The target is a two-component system response regulator from Alphaproteobacteria, possibly a single domain of it.

Target sequence: MLIIEDETTLAGLWAELIAGAGFQVALAPDARAARAHLARETPDLIVLDTALPDATGHALCQEIRARAQTRATPLVMTSDCGRDIDAEKGLALGADAYLGKPFCCGDLLDAIHNLIAPSRPGGGQADG

Starting minibinder sequence: PSADELVAMMAAQGRKILNAPRPSEADLRELRRLFEMYAEVADPGSEIFDMVRNFVEFVADVGQRKINQ

The two are predicted to dock like this:
Amino acid sequence: MLIIEDETTLAGLWAELIAGAGFQVALAPDARAARAHLARETPDLIVLDTALPDATGHALCQEIRARAQTRATPLVMTSDCGRDIDAEKGLALGADAYLGKPFCCGDLLDAIHNLIAPSRPGGGQADG
Amino acid sequence: PSADELVAMMAAQGRKILNAPRPSEADLRELRRLFEMYAEVADPGSEIFDMVRNFVEFVADVGQRKINQ
């Protein structure tokens, strides 16, 4: 799992919460670090903050959805602006869930569990 | 300890409680003590304060449920 969040204190809290639930967590403090990580491996899920120092999270969401390797990766967006219009924009860009800060920790874990559930029947073209 | 250091301590204590099959009442008291110290130095109107409070409340609830089992 990859957490993309520039606020190191919040990233640390989320990393410990998610690790305590039994997931392996990687952190990226900005879009540059996130792109570097995604070039090396595809995480099981991405938690993406909309406010990054070097890009908008919306722009990075579009970038993630445009790449074949990450197009289907579950993506939860988080924002310090929990307005309904901002949620609609994130979901329209391809986010699978949107959480406005401050969110309940149970809501983040529920979103993760709902999106990581095995549900990809047939259609794979993986020849080996 | 600074506000950031206290958050790191609460995060570590939270993981200890979440990973433990049987956390102690002392573990929960330490988490509450750390939050009380944090509340004295932090900005209560900040987004970070609200997220830290939500984390502490969540972990305390999970920990208490494990103790009550």
């Amino acid at each position: 799992m990859l957490i993309i969040e520039d606020e190191t204190t919040l990233a640390g809290l989320w990393a410990e919460l998610i690790a305590g639930a039994g997931f392996q967590v990687a952190l990226a403090p900005d879009a540059r670090a996130a792109r570097a990580h995604l070039a090396r491996e595809t995480p099981d899920l991405i938690v993406l903050d909309t406010a990054l120092p070097d890009a908008t999270g919306h722009a990075l969401c579009q970038e993630i959805r445009a790449r074949a390797q990450t197009r289907a990766t579950p993506l939860v967006m988080t924002s310090d602006c929990g307005r309904d219009i901002d949620a609609e924009k994130g979901l329209a860009l391809g986010a699978d869930a949107y959480l406005g800060k401050p969110f309940c920790c149970g809501d983040l874990l529920d979103a993760i569990h709902n999106l990581i559930a095995p549900s990809r029947p047939g259609g794979g073209q993986a020849d080996g | 300890p600074s506000a950031d250091e206290l958050v790191a301590m609460m995060a570590a204590q939270g993981r200890k409680i979440l990973n433990a099959p049987r956390p102690s009442e002392a573990d929960l008291r330490e988490l509450r003590r750390l939050f009380e110290m944090y509340a004295e130095v932090a900005d209560p109107g900040s987004e970070i304060f609200d997220m830290v409070r939500n984390f502490v409340e969540f972990v305390a609830d999970v920990g208490q449920r494990k103790i009550n089992q």

All structures and binding effects described here are computed predictions, with no experimental measurement behind them.

## Variant 1

The binder replacements are Leu18→Gln + Glu47→Lys + Phe55→Leu + Phe58→Trp. In helix 1, Leu18 rests against target Leu17 and Gly20. In helix 3, Glu47 forms a salt bridge with target Lys101 beside Asp80, Phe55 touches target Leu13 and Leu17, and Phe58 covers target Leu17, Cys105, Gly106 and Leu109.

The predicted effect is strongly negative, and no reliable binding arrangement emerges. Disturbing the nonpolar cover around target Leu17 is a plausible cause, though no single replacement can be blamed. The starting design remains the running best.

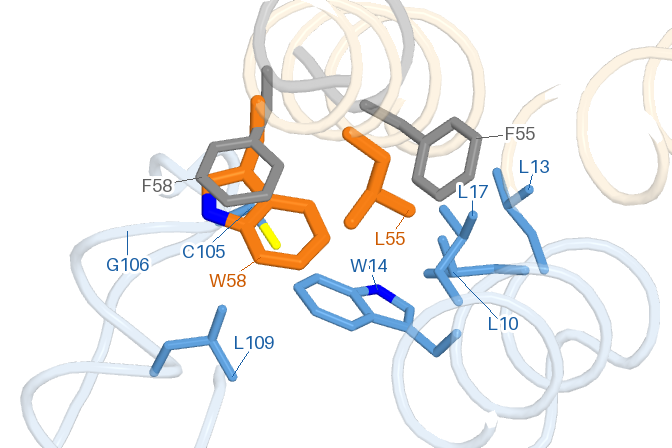
Phe55→Leu and Phe58→Trp near target Leu13, Leu17 and Cys105, with old side chains gray, new ones orange and target residues blue. Only one of the repeated predictions is pictured each time, with dashes for its possible hydrogen bonds; the discussion ignores those that don't recur across predictions.

## Variant 2

This variant combines Arg15→Gln + Asp50→Gln + Met51→Tyr + Phe55→Leu. Arg15, in helix 1, pairs with target Glu16 and touches Ala19. In helix 3, Asp50 meets target Pro102, Met51 sits among target Leu10, Trp14, Pro102 and Phe103, and Phe55 lies on target Leu13 and Leu17.

It is predicted to bind far more weakly and is dropped. Its placement on the target is uncertain; the loss of arginine's charge and the reshaping of the nonpolar face may both contribute.

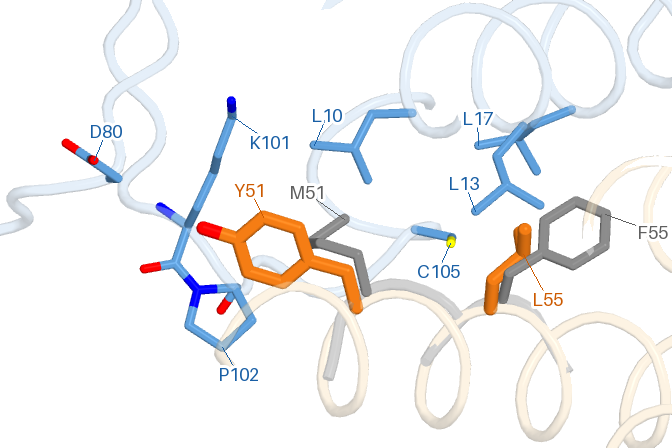
Met51→Tyr and Phe55→Leu overlaid on the earlier design's pose, near target Leu10, Leu13, Leu17 and Pro102.

## Variant 3

Asp50→Glu lengthens the acidic helix 3 side chain that touches target Pro102.

Predicted binding is essentially unchanged, so Asp50 stays. Glutamate touches the same proline and carries the same charge, which probably leaves the target little to distinguish.

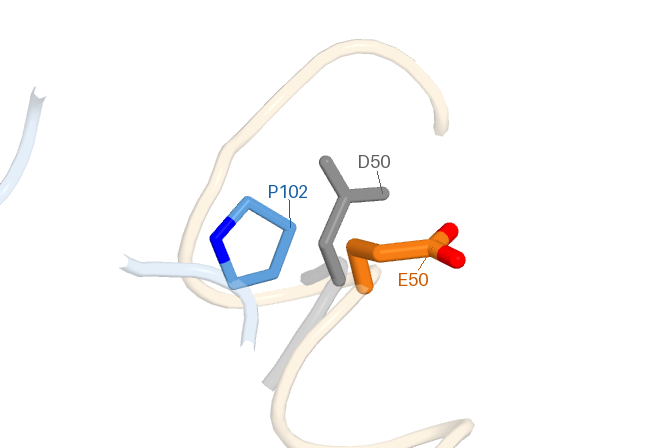
Asp50→Glu beside target Pro102.

## Variant 4

Phe58→Ile exchanges the helix 3 ring spanning target Leu17, Cys105, Gly106 and Leu109 for a smaller, branched side chain.

The predicted effect is large and negative, and Phe58 is retained. The variant cannot be placed on the target with confidence. Since isoleucine is also nonpolar, this patch likely needs the reach or flat shape of the ring as well.

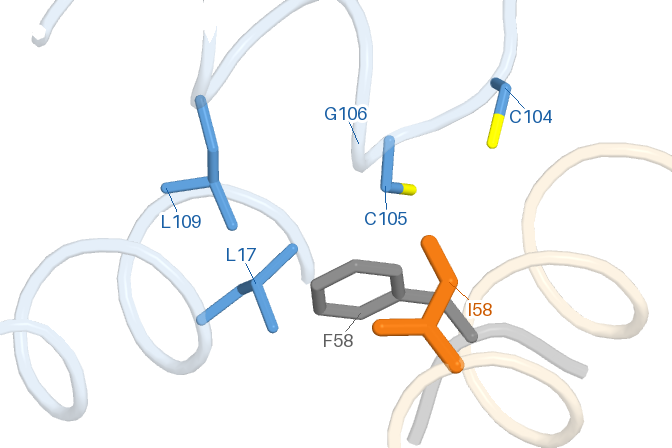
Phe58→Ile with target Leu17, Cys105, Gly106 and Leu109.

## Variant 5

Met51→Gln puts an amide into helix 3 where methionine contacts target Leu10, Trp14, Pro102 and Phe103.

The variant is predicted to bind more tightly and becomes the running best. Gln51 still lies against target Leu10, Trp14 and Pro102, and it hydrogen-bonds to the backbone of Phe103. A side chain of similar length that also satisfies a backbone polar group probably explains the gain. Elsewhere, binder Ile48 gains contact with target Leu10, while binder Glu47 loses its salt bridge to target Lys101.

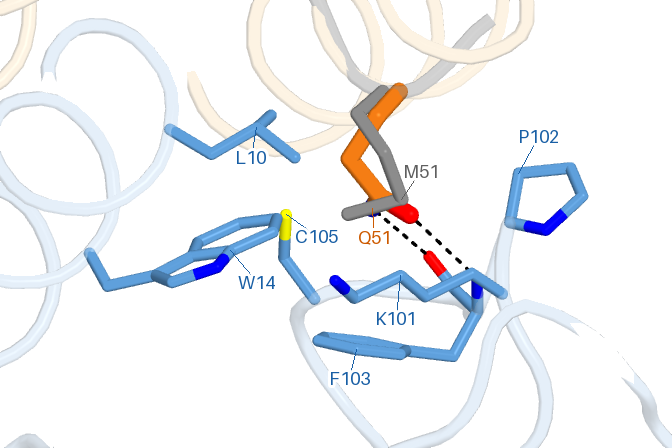
Met51→Gln among target Leu10, Trp14, Pro102 and Phe103.

## Variant 6

Glu47→Ser removes a helix 3 carboxylate that sits against the like-charged target Asp80.

The predicted effect is neutral, and the running best keeps Glu47. Serine only grazes target Asp80 and Pro102, so any relief from repulsion may be offset by lost contact.

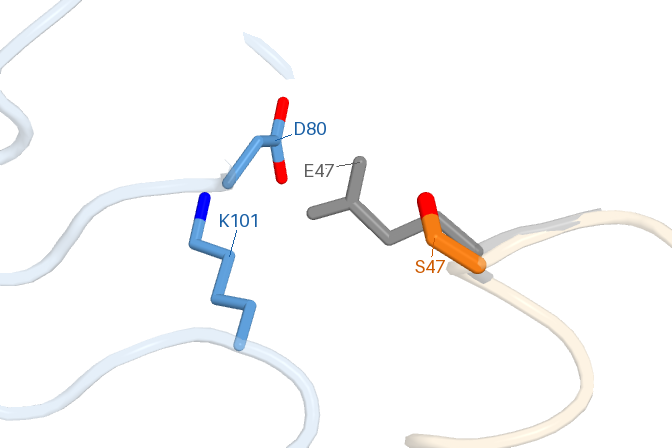
Glu47→Ser near target Asp80 and Lys101.

## Variant 7

The replacements are Ala11→Arg + Ile48→Glu + Asn54→Trp + Phe58→Met. Ala11, in helix 1, touches target Leu13 and Glu16. In helix 3, Ile48 meets target Glu7 and Leu10, Asn54 hydrogen-bonds to the target Phe103 backbone, and Phe58 covers the patch around target Cys105.

Binding is predicted to be much weaker, and none is kept. Arg11 gains a salt bridge to target Glu16, but Glu48 brings negative charge close to target Glu7. Trp54 lies along target Pro102, Phe103 and Cys104 without the hydrogen bond, and Met58 misses target Gly106 and Leu109. Together these costs probably outweigh the new charge pair.

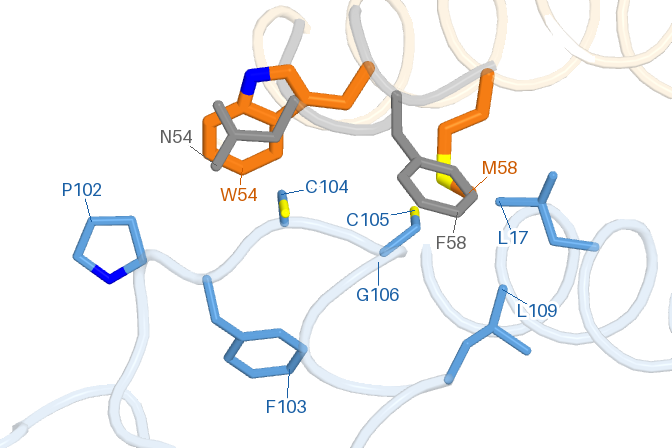
Phe58→Met and Asn54→Trp near target Leu17, Phe103, Cys104 and Cys105.

## Variant 8

Ala11→Val enlarges the small helix 1 residue facing target Leu13 and Glu16.

This variant is predicted to bind more weakly and is set aside. Val11 touches only target Glu16. Along the same binder helix, Asp4 loses its hydrogen bond to target Thr9, Arg15 leaves target Ala19 and Leu18 leaves target Leu17, while Ile48 in helix 3 gains target Thr9. Valine branches next to the backbone, which may suit both the helix and the fit against target Leu13 poorly.

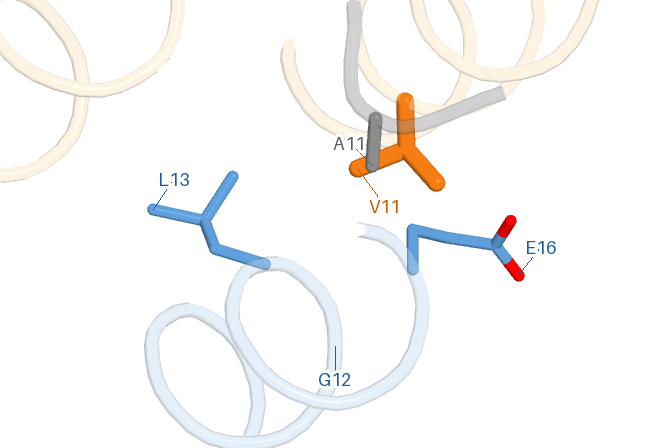
Ala11→Val facing target Gly12, Leu13 and Glu16.

## Variant 9

Phe55→Tyr adds a hydroxyl to the helix 3 ring that currently contacts target Leu13, Leu17 and Cys105.

The predicted effect is negative, so Phe55 stays. Tyrosine touches the same residues, leaving the result unexplained by contacts alone. One possibility is the cost of placing a polar group in largely nonpolar surroundings.

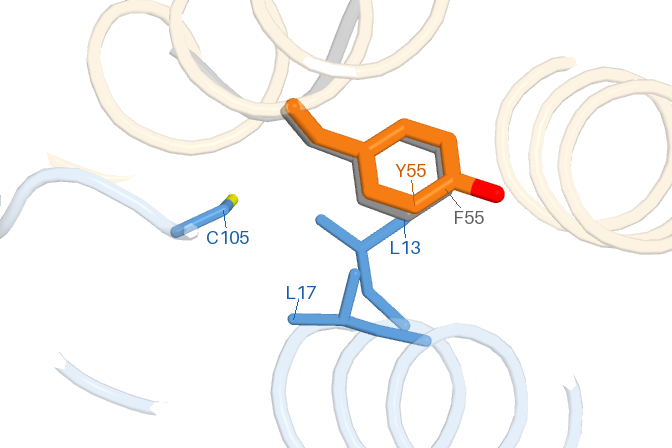
Phe55→Tyr against target Leu13, Leu17 and Cys105.

## Variant 10

Ala11→Leu places a longer nonpolar side chain where alanine meets target Leu13 and Glu16.

The predicted effect is positive, and Leu11 joins Gln51 in the running best. Leucine keeps both contacts and adds target Gly12. Binder Ile48, Gln51 and Phe55 also gain contact with target Thr9, Leu13 and Glu16, respectively. Binder Asp4, Arg15 and Leu18 lose the same contacts as with valine, so those losses do not separate the two outcomes. Leucine's longer reach and better fit in a helix more likely do.

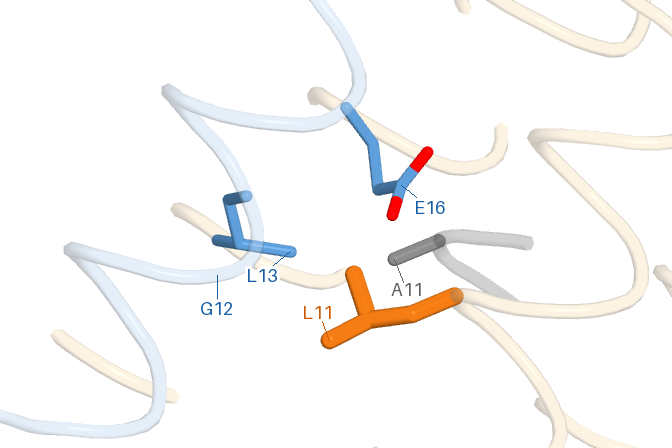
Ala11→Leu facing target Gly12, Leu13 and Glu16.

## Variant 11

Next comes Leu11→Asn + Val52→Glu + Asn54→Ser + Phe55→Trp. Leu11 covers target Gly12, Leu13 and Glu16. In helix 3, Val52 brushes target Thr9 and Leu13, Asn54 bonds to the target Phe103 backbone, and Phe55 contacts target Leu13 and Glu16.

The combination is predicted to bind much more weakly and is discarded. With no dependable model of the complex, the cause is uncertain, but polar groups and a bulkier ring around target Leu13 could spoil the nonpolar fit.

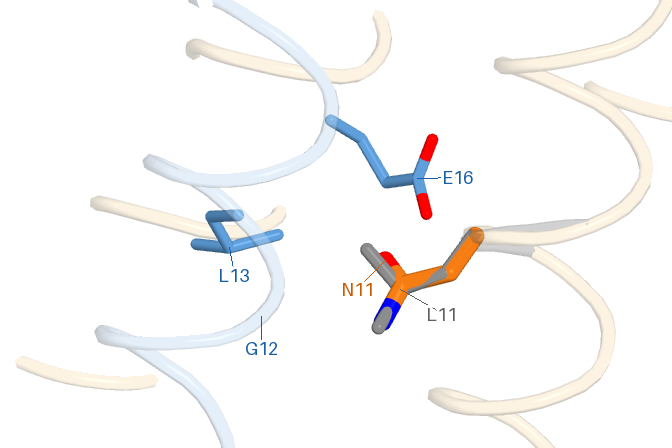
Leu11→Asn overlaid on the earlier design's pose, beside target Gly12, Leu13 and Glu16.

## Variant 12

Glu47→Ile puts a nonpolar side chain in place of the helix 3 acid next to target Asp80.

Tighter binding is predicted, and Ile47 is carried forward. It contacts both target Asp80 and Lys101. Like serine, isoleucine removes the repelling charge, but it is also large enough to stay against the surface, which may account for the difference.

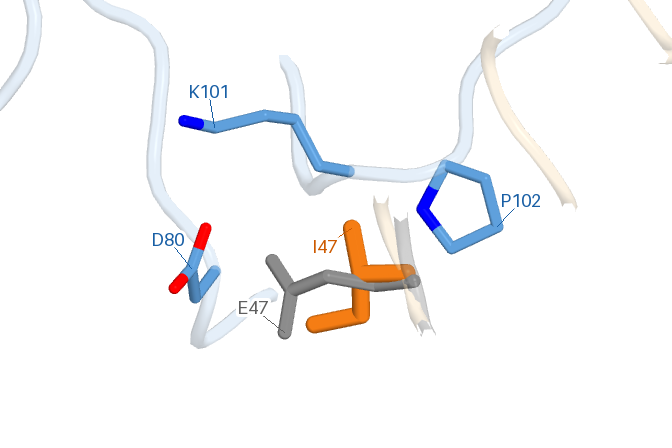
Glu47→Ile near target Asp80, Lys101 and Pro102.

## Variant 13

This variant carries Leu11→Lys + Ile47→Glu + Gln51→Met + Phe58→His. Leu11 touches target Gly12, Leu13 and Glu16, and Ile47 touches target Asp80 and Lys101. Gln51 bonds to the target Phe103 backbone, while Phe58 spans target Leu17, Cys105, Gly106 and Leu109.

The predicted effect is strongly negative, and the running best stands. Lys11 makes no salt bridge with target Glu16, and Glu47 again sits near target Asp80. Met51 lacks the backbone hydrogen bond, and His58 reaches only target Leu17 and Cys105. Reversing two earlier gains probably contributes, although the individual costs cannot be separated.

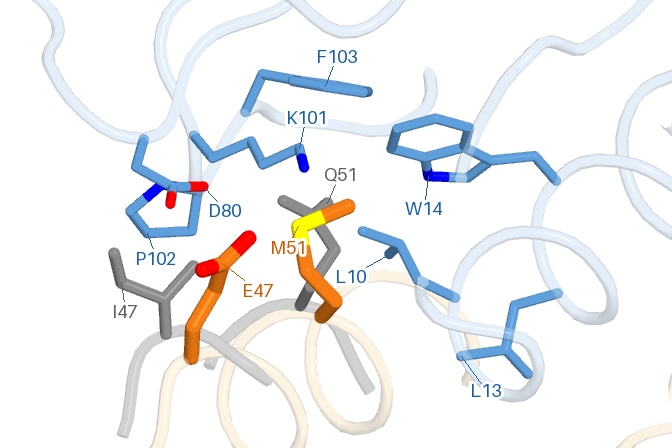
Gln51→Met and Ile47→Glu near target Trp14, Asp80, Lys101 and Phe103.

## Variant 14

The replacements are Gly14→Ala + Pro44→Arg + Ile48→Val + Asp50→Phe. Binder Gly14 in helix 1 and Pro44 in a loop have no consistent contact with the target. Ile48 meets target Glu7, Thr9 and Leu10, and Asp50 meets target Pro102.

The variant is predicted to bind more tightly, and all four enter the running best. Val48 and Phe50 keep their predecessors' partners, while Ala14 and Arg44 still make no lasting contact. Binder Phe55 regains target Leu17 and Cys105. An aromatic ring may suit the proline, and alanine may steady helix 1, but no replacement can be credited alone.

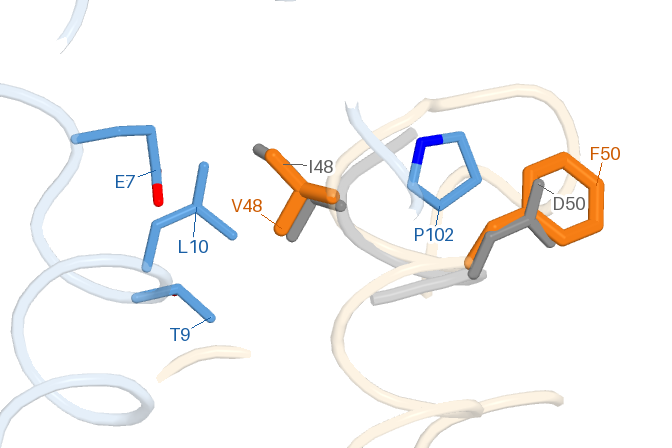
Ile48→Val and Asp50→Phe with target Glu7, Thr9, Leu10 and Pro102.

## Variant 15

Phe58→Asn substitutes a short amide for the ring over target Leu17, Cys105, Gly106 and Leu109.

Predicted binding weakens, so Phe58 remains. Asn58 touches only target Cys105. Binder Asn54 shifts its hydrogen bond from the backbone of target Phe103 to that of Cys105 and also meets target Cys104. Reduced coverage of the nonpolar patch is the likely cost.

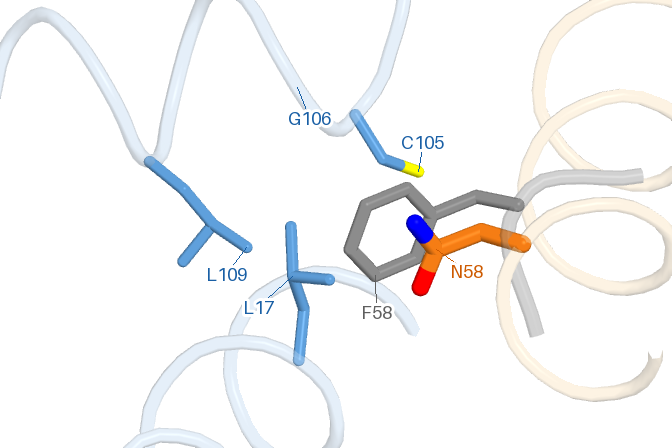
Phe58→Asn with target Leu17, Cys105, Gly106 and Leu109.

## Variant 16

Leu18→Phe enlarges a helix 1 residue that now touches only target Gly20.

There is no appreciable change in predicted binding, and Leu18 is kept. The ring reaches target Leu17 as well as Gly20. That contact may add little because binder Phe55 and Phe58 already lie against this leucine.

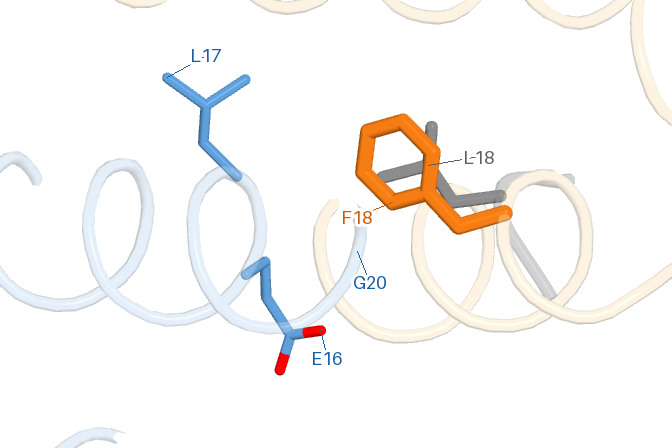
Leu18→Phe near target Glu16, Leu17 and Gly20.

## Variant 17

Ile47→Lys introduces a positive charge where isoleucine contacts target Asp80 and Lys101.

The variant is predicted to bind about as tightly as the running best, which keeps Ile47. Lysine touches target Asp80 without forming a salt bridge and loses contact with target Lys101. Attraction to the acid may be balanced by repulsion from the nearby lysine.

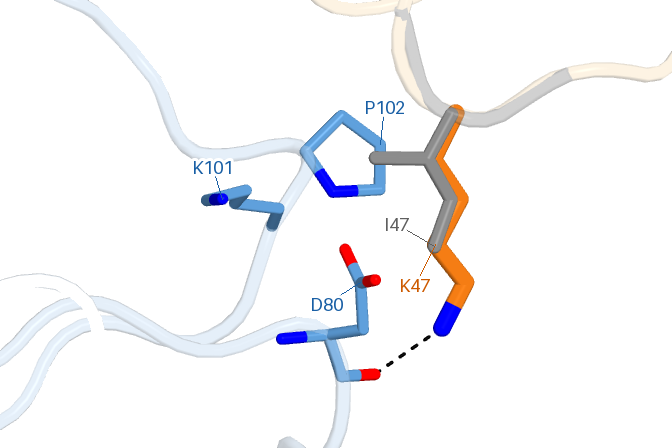
Ile47→Lys near target Asp80, Lys101 and Pro102.

## Variant 18

Val7→His brings a polar ring to the helix 1 position that rests on target Thr9.

The predicted effect is negative, and Val7 stays. Histidine keeps that contact, hydrogen-bonds to the target Thr9 backbone and reaches target Leu13. These added contacts do not explain the decline, though stripping water from the ring might cost more than they return.

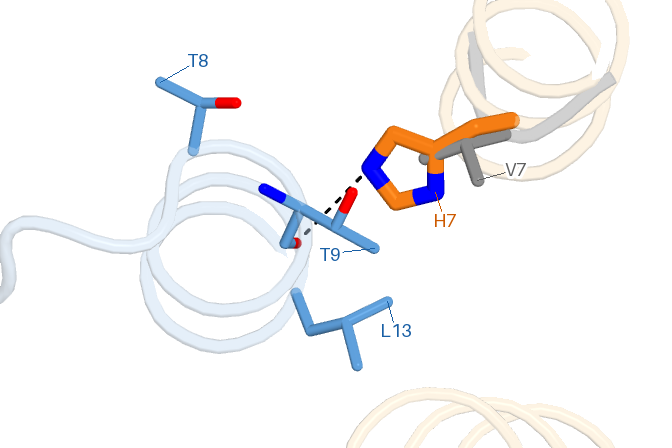
Val7→His beside target Thr8, Thr9 and Leu13.

## What the predictions favor

The overall best is variant 14, which is predicted to bind far more tightly than the starting design and has a confidently modelled interface. It carries Ala11→Leu + Gly14→Ala + Pro44→Arg + Glu47→Ile + Ile48→Val + Asp50→Phe + Met51→Gln.

Final sequence: PSADELVAMMLAQARKILNAPRPSEADLRELRRLFEMYAEVADRGSIVFFQVRNFVEFVADVGQRKINQ

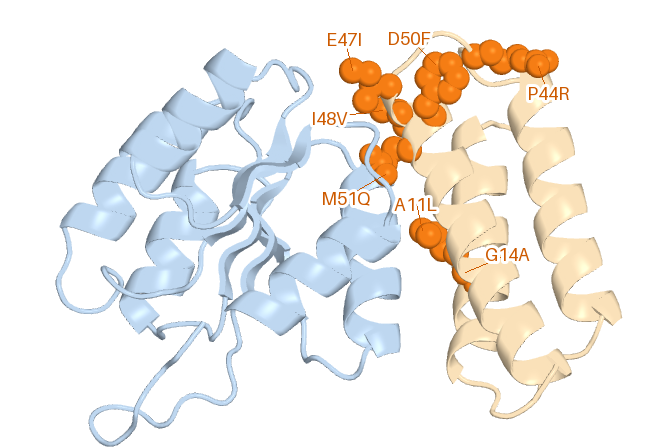
The final complex, with the target pale blue, the binder pale orange and side chains that differ from the start as orange spheres.

The predictions favor a binder whose helices 1 and 3 cover the nonpolar surface around target Leu10, Leu13, Leu17 and Cys105. Phenylalanine is preferred at binder positions 55 and 58: tyrosine at 55 and isoleucine or asparagine at 58 each weaken predicted binding. At binder position 11, leucine is favored over alanine, and alanine over valine, so shape appears to matter as well as size.

The favored polar residues have specific partners. Binder Gln51 combines close packing with a hydrogen bond to the target Phe103 backbone. Binder Asn54 bonds to the same residue's backbone and binder Arg15 pairs with target Glu16, though neither is tested alone. At binder position 47, the predictions favor a non-acidic side chain large enough to reach target Asp80, such as isoleucine or lysine. Binder Val48 and Phe50 are supported only as a set with Ala14 and Arg44.

The predictions argue against histidine at binder position 7, smaller side chains at 58, and negative charge near target Asp80 and possibly Glu7. Extra contacts, as at binder positions 7 and 18, are not by themselves a sign of tighter predicted binding.